User: The target is PqqD, the pyrroloquinoline quinone biosynthesis peptide chaperone from Burkholderiales.

Target sequence: MNSLPKKPVLNRSFRMQWEEVQKCHVLLYPEGMIRLNTSAAEILKCCDGKTSVDDIVGTLEAKFNTTDLREDIEAMLNHAHRENWIA

Starting nanobody, numbered sequentially: EVQLQASGGGLVQPGGSLRLSCAASGIIVSTNDMSWYRQAPGKQREVVATIAFASIIYYQDSVEGRFTISRDMAKNTVYLQMNSLKPEDTAVYFCNALLGGYGTYDYWGQGTQVTVSS

Model: All structures and binding outcomes here are computed predictions, not measurements.

User: The first candidate combines D33L, G100V and Y102Q. Binder D33 hydrogen-bonds to target T38, G100 grazes target N37 and A40, and Y102 touches target H79. Should these changes be avoided?

Model: As a set, yes: predicted binding drops, and no reliable pose emerges. Leucine cannot make aspartate's side-chain hydrogen bonds, which may contribute. The starting design remains the parent sequence.

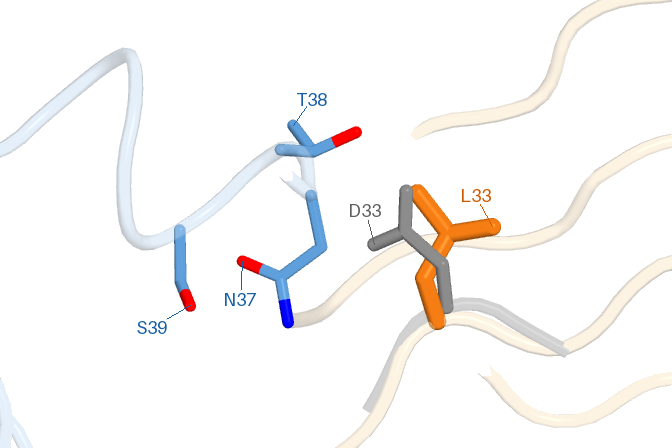
D33L overlaid on the parent pose near target N37, T38 and S39, with the old side chain gray, the new one orange and target residues blue. Only one of the repeated predictions is pictured each time, with dashes for its possible hydrogen bonds; the text goes by what most predictions agree on, which may be fewer bonds.

User: Binder Y58 rests on target W18, and Y102 on target H79. Does Y58A with Y102K reduce binding?

Model: Yes, it is predicted to, and the binder's placement becomes uncertain. Two aromatic contacts are removed at once, so either could matter.

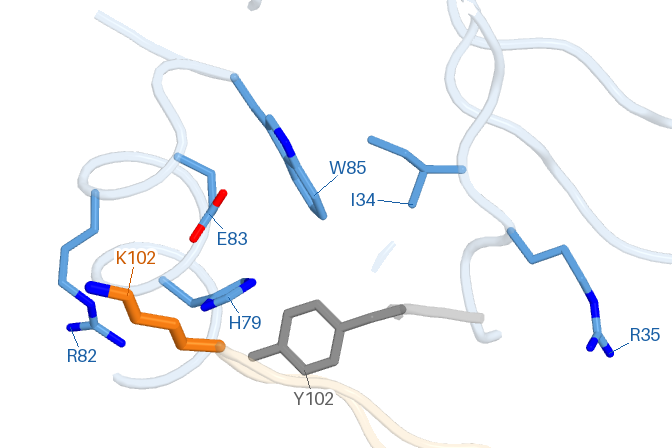
Y102K overlaid on the parent pose near target H79, R82, E83 and W85.

User: Binder F53 lies against target T38, S39, E42, F64 and L69. Is F53V deleterious when Y102M also replaces the ring touching target H79?

Model: Yes, the pair is predicted to be deleterious, with no dependable pose. Valine is probably too short to span that partly hydrophobic patch, though Y102M may share the blame.

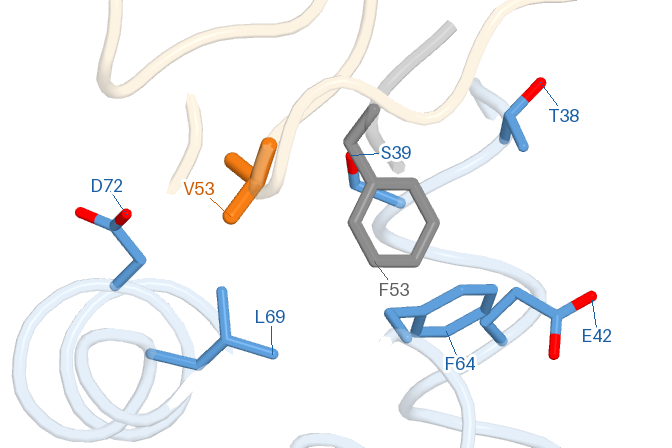
F53V near target T38, S39, E42, F64 and L69.

User: Binder G100 only brushes target N37 and A40, and Y105 has no stable contact. After G100S and Y105S, how well does it bind?

Model: Probably about as well as before. S100 meets target L36 and N37 and hydrogen-bonds to the N37 backbone, while S105 stays unengaged. The extra bond brings no evident net benefit, so the parent sequence stands.

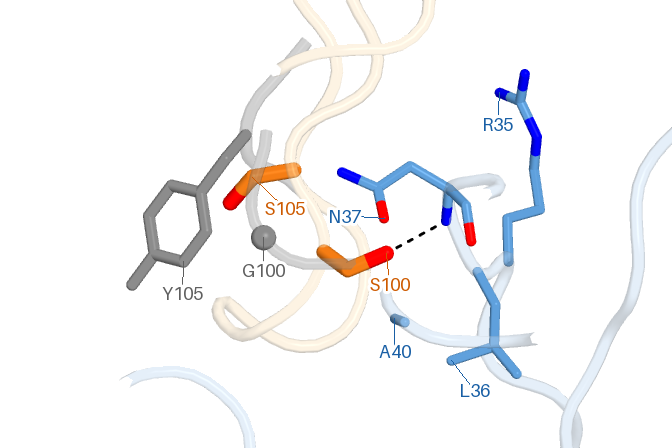
G100S and Y105S near target R35, L36, N37 and A40.

User: Binder D33 hydrogen-bonds to target T38, which binder A52 also touches. Tell me whether the D33T, A52P variant gains or loses affinity.

Model: It loses predicted affinity and has no convincing pose. Threonine may not reproduce aspartate's bonds, or proline may distort CDR2.

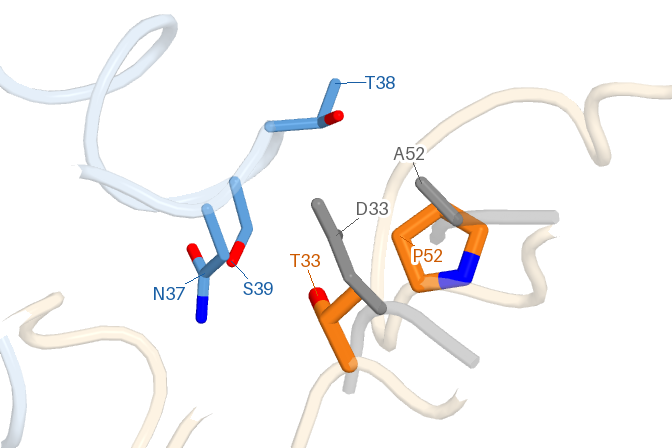
D33T and A52P near target N37, T38 and S39.

User: Binder T31 skims target S39 and D72. Does T31I, together with G100S and Y105S at those two scarcely engaged positions, leave affinity intact?

Model: Predicted affinity actually increases, and this becomes the parent sequence. The pose shifts: I31 packs against target D72 and A75, and its backbone hydrogen-bonds to target N37 and S39. S100 bonds to target N37 and touches L36 and W85. Binder S30 and N32 gain bonds to target D72 and N37 respectively, while contacts with target W18 and K23 disappear.

The two serines alone were neutral, so T31I makes the difference in their company, perhaps because a larger hydrophobic side chain seats CDR1 against the target helix.

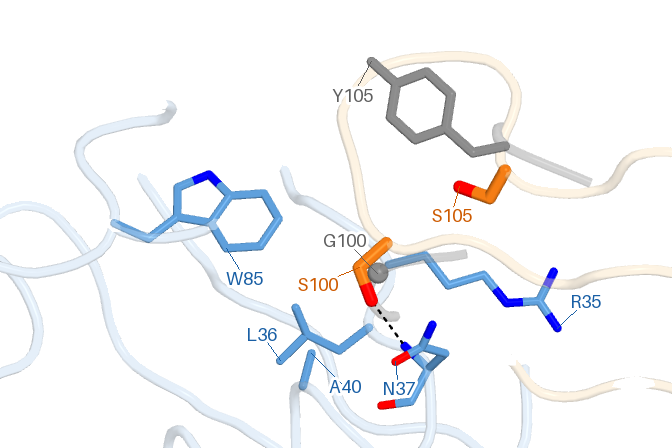
G100S and Y105S near target R35, L36, N37 and W85, with the old binder overlaid on the new pose.

User: Next come I31L, F53M and A54G. Binder I31 touches target D72 and A75, F53 now reaches target I43 and I73 too, and A54 meets target F64 and L69. Should these be avoided?

Model: Together, yes: predicted binding drops sharply, with no trustworthy pose. Losing both a rigid ring and a methyl group probably weakens CDR2's hydrophobic packing.

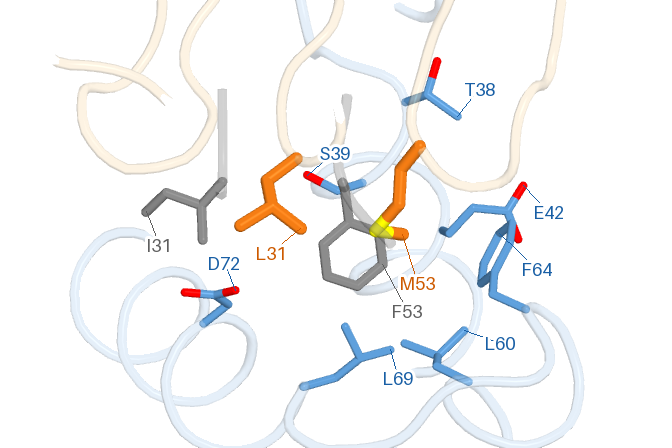
F53M and I31L near target S39, E42, F64, L69 and D72.

User: Binder S30 bonds to target D72, D33 bonds to target T38, and Y102 now lies on target Y29 and I34. Do S30T, D33T and Y102M reduce binding?

Model: Yes, greatly, in the prediction, and the pose is unresolved. Two hydrogen-bonding residues and an aromatic contact change together, so the cause is ambiguous.

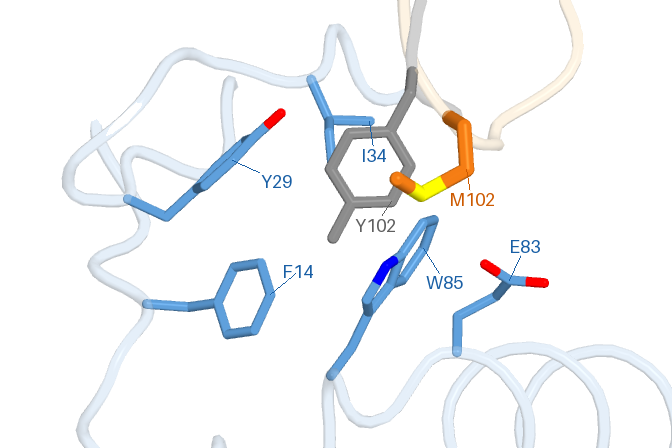
Y102M near target F14, Y29, I34 and W85.

User: Binder I31 sits on target D72 and A75, and Y102 on target Y29 and I34. Is I31F with Y102R deleterious?

Model: Yes, it is modelled as deleterious. F31 keeps its backbone bonds and adds target M76, but R102 only grazes target Y29, I34 and E83. Binder F53 loses target I43 and I73, and binder G101 loses its bond to target R35. The bulkier F31 may displace F53, or arginine may pack less well than tyrosine.

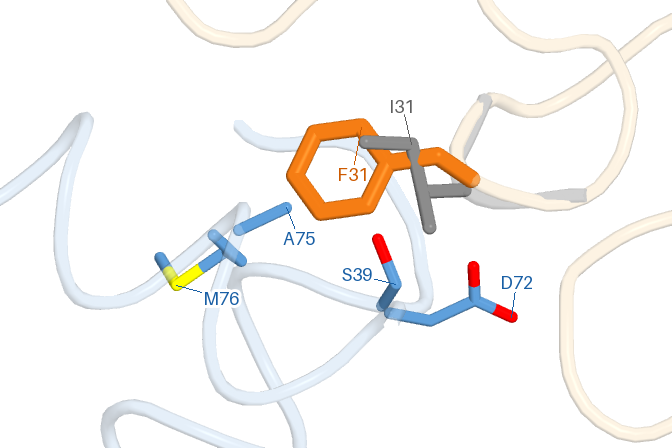
I31F near target S39, D72, A75 and M76.

User: Binder L98 packs against target R35 and N37, G101 shares a backbone bond with that R35, and D106 forms a salt bridge to it. After L98S, G101W and D106N, how well does it bind?

Model: Probably far less well, and no credible pose is found. All three changes could loosen CDR3's hold around target R35, by removing packing, backbone freedom and charge.

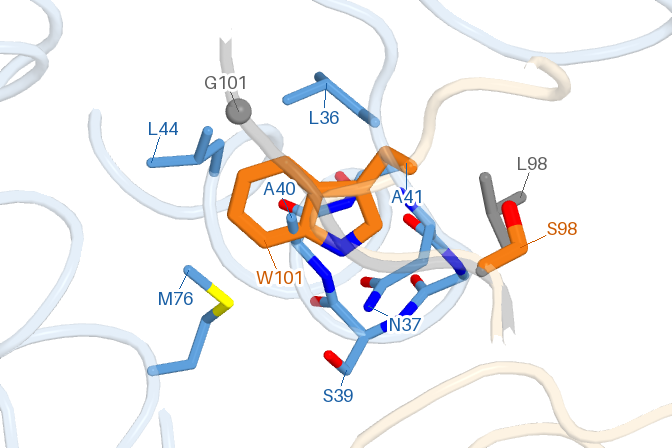
G101W and L98S overlaid on the parent pose near target L36, N37, A40 and M76.

User: Binder I31 contacts target D72 and A75, A54 contacts target F64 and L69, and L99 brushes target R35 and N37. Does the I31R, A54D, L99K variant gain or lose affinity?

Model: It loses a great deal of predicted affinity. The pose shifts, leaving R31 barely reaching target D68, D54 on target F64 alone and K99 grazing target N37. Binder S30 and N32 lose their hydrogen bonds. Charges at 31 and 54 probably suit these packing sites poorly.

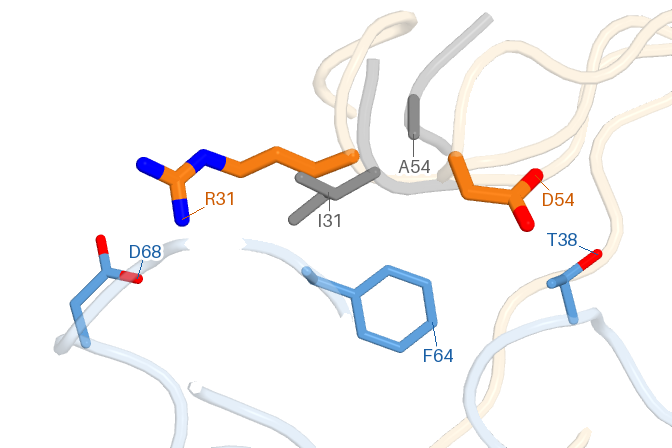
I31R and A54D near target T38, F64 and D68, with the old binder overlaid on the new pose.

User: Binder S100 hydrogen-bonds to target N37, and S105 skims target R35. Do S100E and S105Y leave affinity intact?

Model: No, predicted affinity falls steeply, without a reliable pose. Tyrosine was tolerated at 105 originally, so suspicion falls on glutamate, which may be too long and charged for serine's niche.

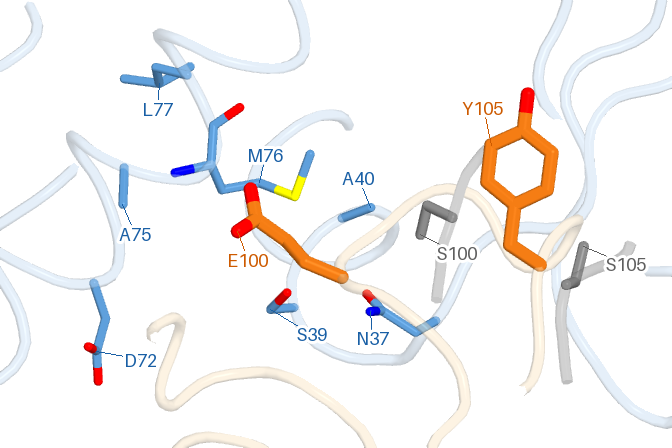
S100E and S105Y overlaid on the parent pose near target N37, A40, D72 and M76.

User: Binder I31 packs against target D72 and A75, while L99 and S105 both graze target R35. Should I31L, L99M and S105M be avoided?

Model: No, they boost predicted binding and become the parent sequence. L31 keeps the backbone bonds and target D72, M99 remains marginal, and M105 has no lasting contact. Binder Y102 gains a hydrogen bond to target W85, but the contacts do not clearly explain the improvement. Since leucine is tolerated here, the earlier I31L candidate probably suffered from its CDR2 changes.

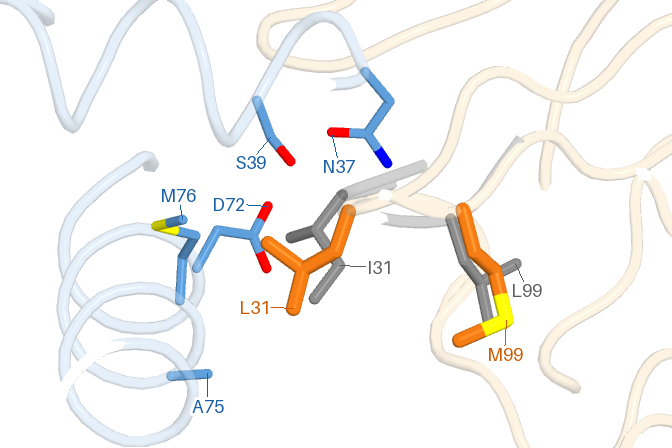
I31L and L99M near target N37, S39, D72 and A75.

User: Binder S30 bonds to target D72, F53 covers a patch including target I43, L69 and I73, and L98 contacts target N37. Do S30N, F53L and L98F reduce binding?

Model: Yes, the predicted reduction is large. N30 loses its bond and L53 touches only target S39, although F98 adds target R35 and L36. Binder N32 and Y102 also lose hydrogen bonds. Leucine apparently cannot fill the space that phenylalanine does.

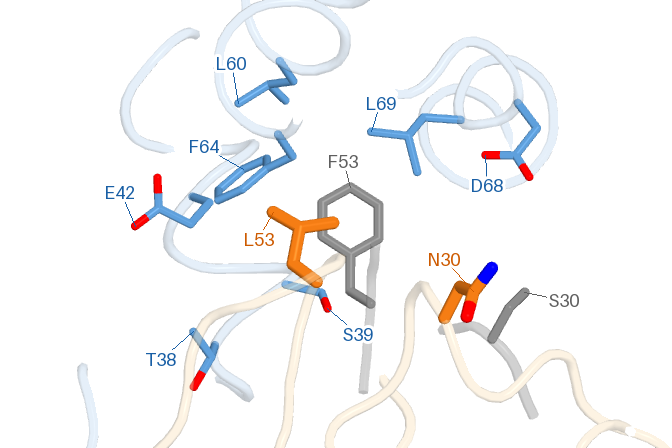
F53L and S30N near target S39, E42, F64 and L69.

User: Binder M99 brushes target R35 and N37, and M105 has no stable partner. Is M99K with M105Y deleterious?

Model: No, it is predicted to be advantageous, giving a new parent sequence. Y105 packs along target R35, L36 and N37 and hydrogen-bonds to the L36 backbone, while K99 hardly touches target N37. Binder G101 and Y102 each give up a hydrogen bond. The tyrosine, unengaged in the starting pose, plausibly drives the gain, though it is not tested alone.

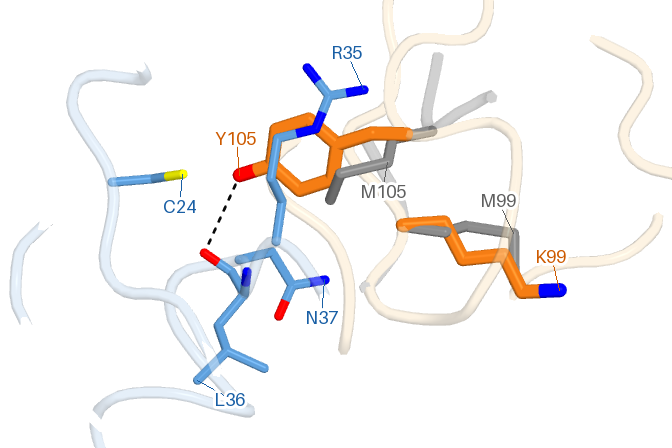
M105Y and M99K near target C24, R35, L36 and N37.

User: Binder F53 lies against target I43, L69 and I73, I56 touches target F64, and K99 skims target N37. After F53M, I56M and K99L, how well does it bind?

Model: Probably much less well, with no dependable pose. Flexible methionines may fit the hydrophobic patch less snugly than the residues they replace.

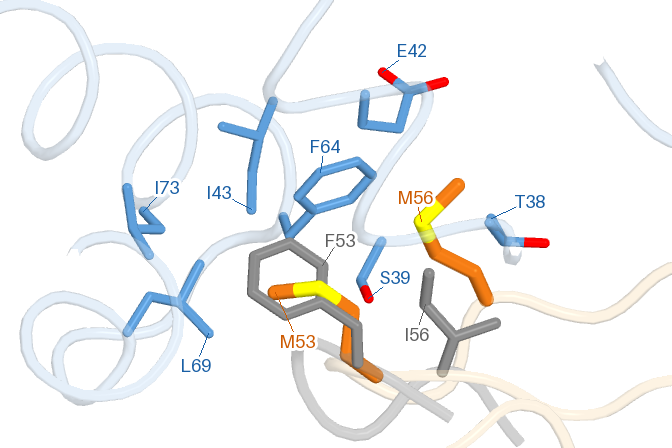
F53M and I56M near target I43, F64, L69 and I73.

User: Binder S100 bonds to target N37, and Y102 rests on target Y29 and I34. Does the S100Y, Y102T variant gain or lose affinity?

Model: It loses predicted affinity. Y100 reaches target M76 and H79, and T102 bonds to the target R35 backbone. However, the pose shifts, and binder S30 and L31 lose their hydrogen bonds. The large ring at 100 may lever CDR1 out of place.

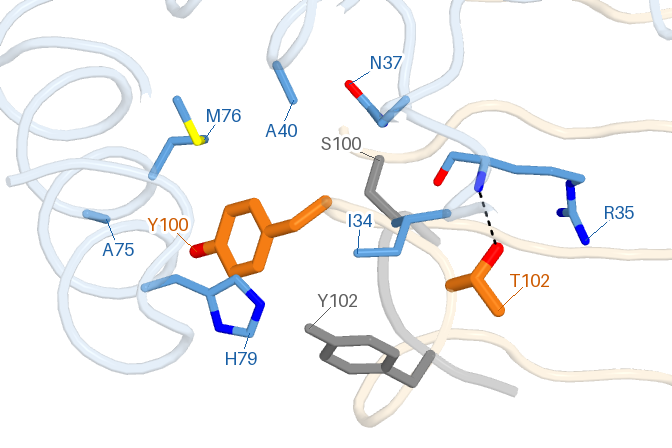
S100Y and Y102T near target I34, R35, N37, M76 and H79.

User: Binder L31 touches target D72, F53 packs against target I43, L69 and I73, and Y105 bonds to target L36. Do L31R, F53W and Y105W leave affinity intact?

Model: No, predicted affinity drops heavily. R31 forms a salt bridge with target D72, and W53 hydrogen-bonds to it, but binder S30 loses its own bond there. W53 no longer reaches target I73, W105 retains only target R35, and binder L98 loses its backbone bond. The new polar contacts seemingly cannot make up for a poorer fit.

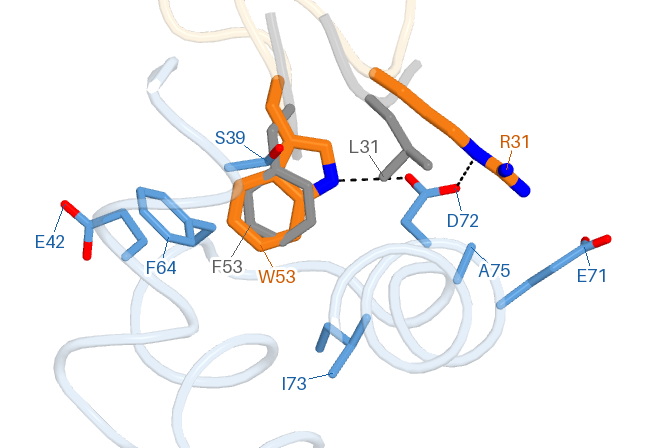
F53W and L31R near target S39, E42, F64, D72 and I73.

User: Which design is best overall, and what does this target want?

Model: The best is the candidate that introduced M99K and M105Y. It differs from the start by T31L, L99K and G100S, and is predicted to bind far better, with a confidently modelled interface.

Final sequence: EVQLQASGGGLVQPGGSLRLSCAASGIIVSLNDMSWYRQAPGKQREVVATIAFASIIYYQDSVEGRFTISRDMAKNTVYLQMNSLKPEDTAVYFCNALKSGYGTYDYWGQGTQVTVSS

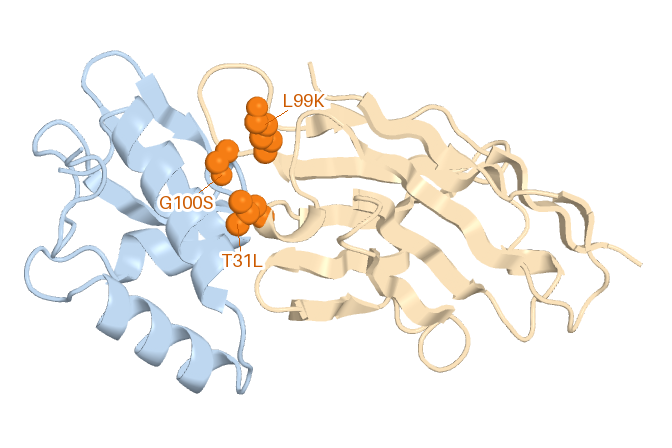
The whole final complex, with the target pale blue, the binder pale orange and side chains that differ from the start as orange spheres.

The predictions favor a binder that surrounds target N37 with hydrogen bonds, from N32, a small polar S100 and the backbones of L31 and L98. Binder S30 and D33 add bonds to target D72 and T38 respectively. Position 31 does best with a medium aliphatic side chain, leucine or isoleucine.

They also favor binder F53, A54 and I56 on the hydrophobic patch formed by target I43, F64, L69 and I73. Tyrosine suits binder 102, against target Y29 and I34, and binder 105, along target R35 to N37. Position 99 makes little contact.

The changes to avoid are replacing D33, F53 or Y102, putting charge at 31 or 54, and enlarging S100. Every candidate with one of these is predicted to bind less well, though each carries other changes too, so the individual costs remain inferences.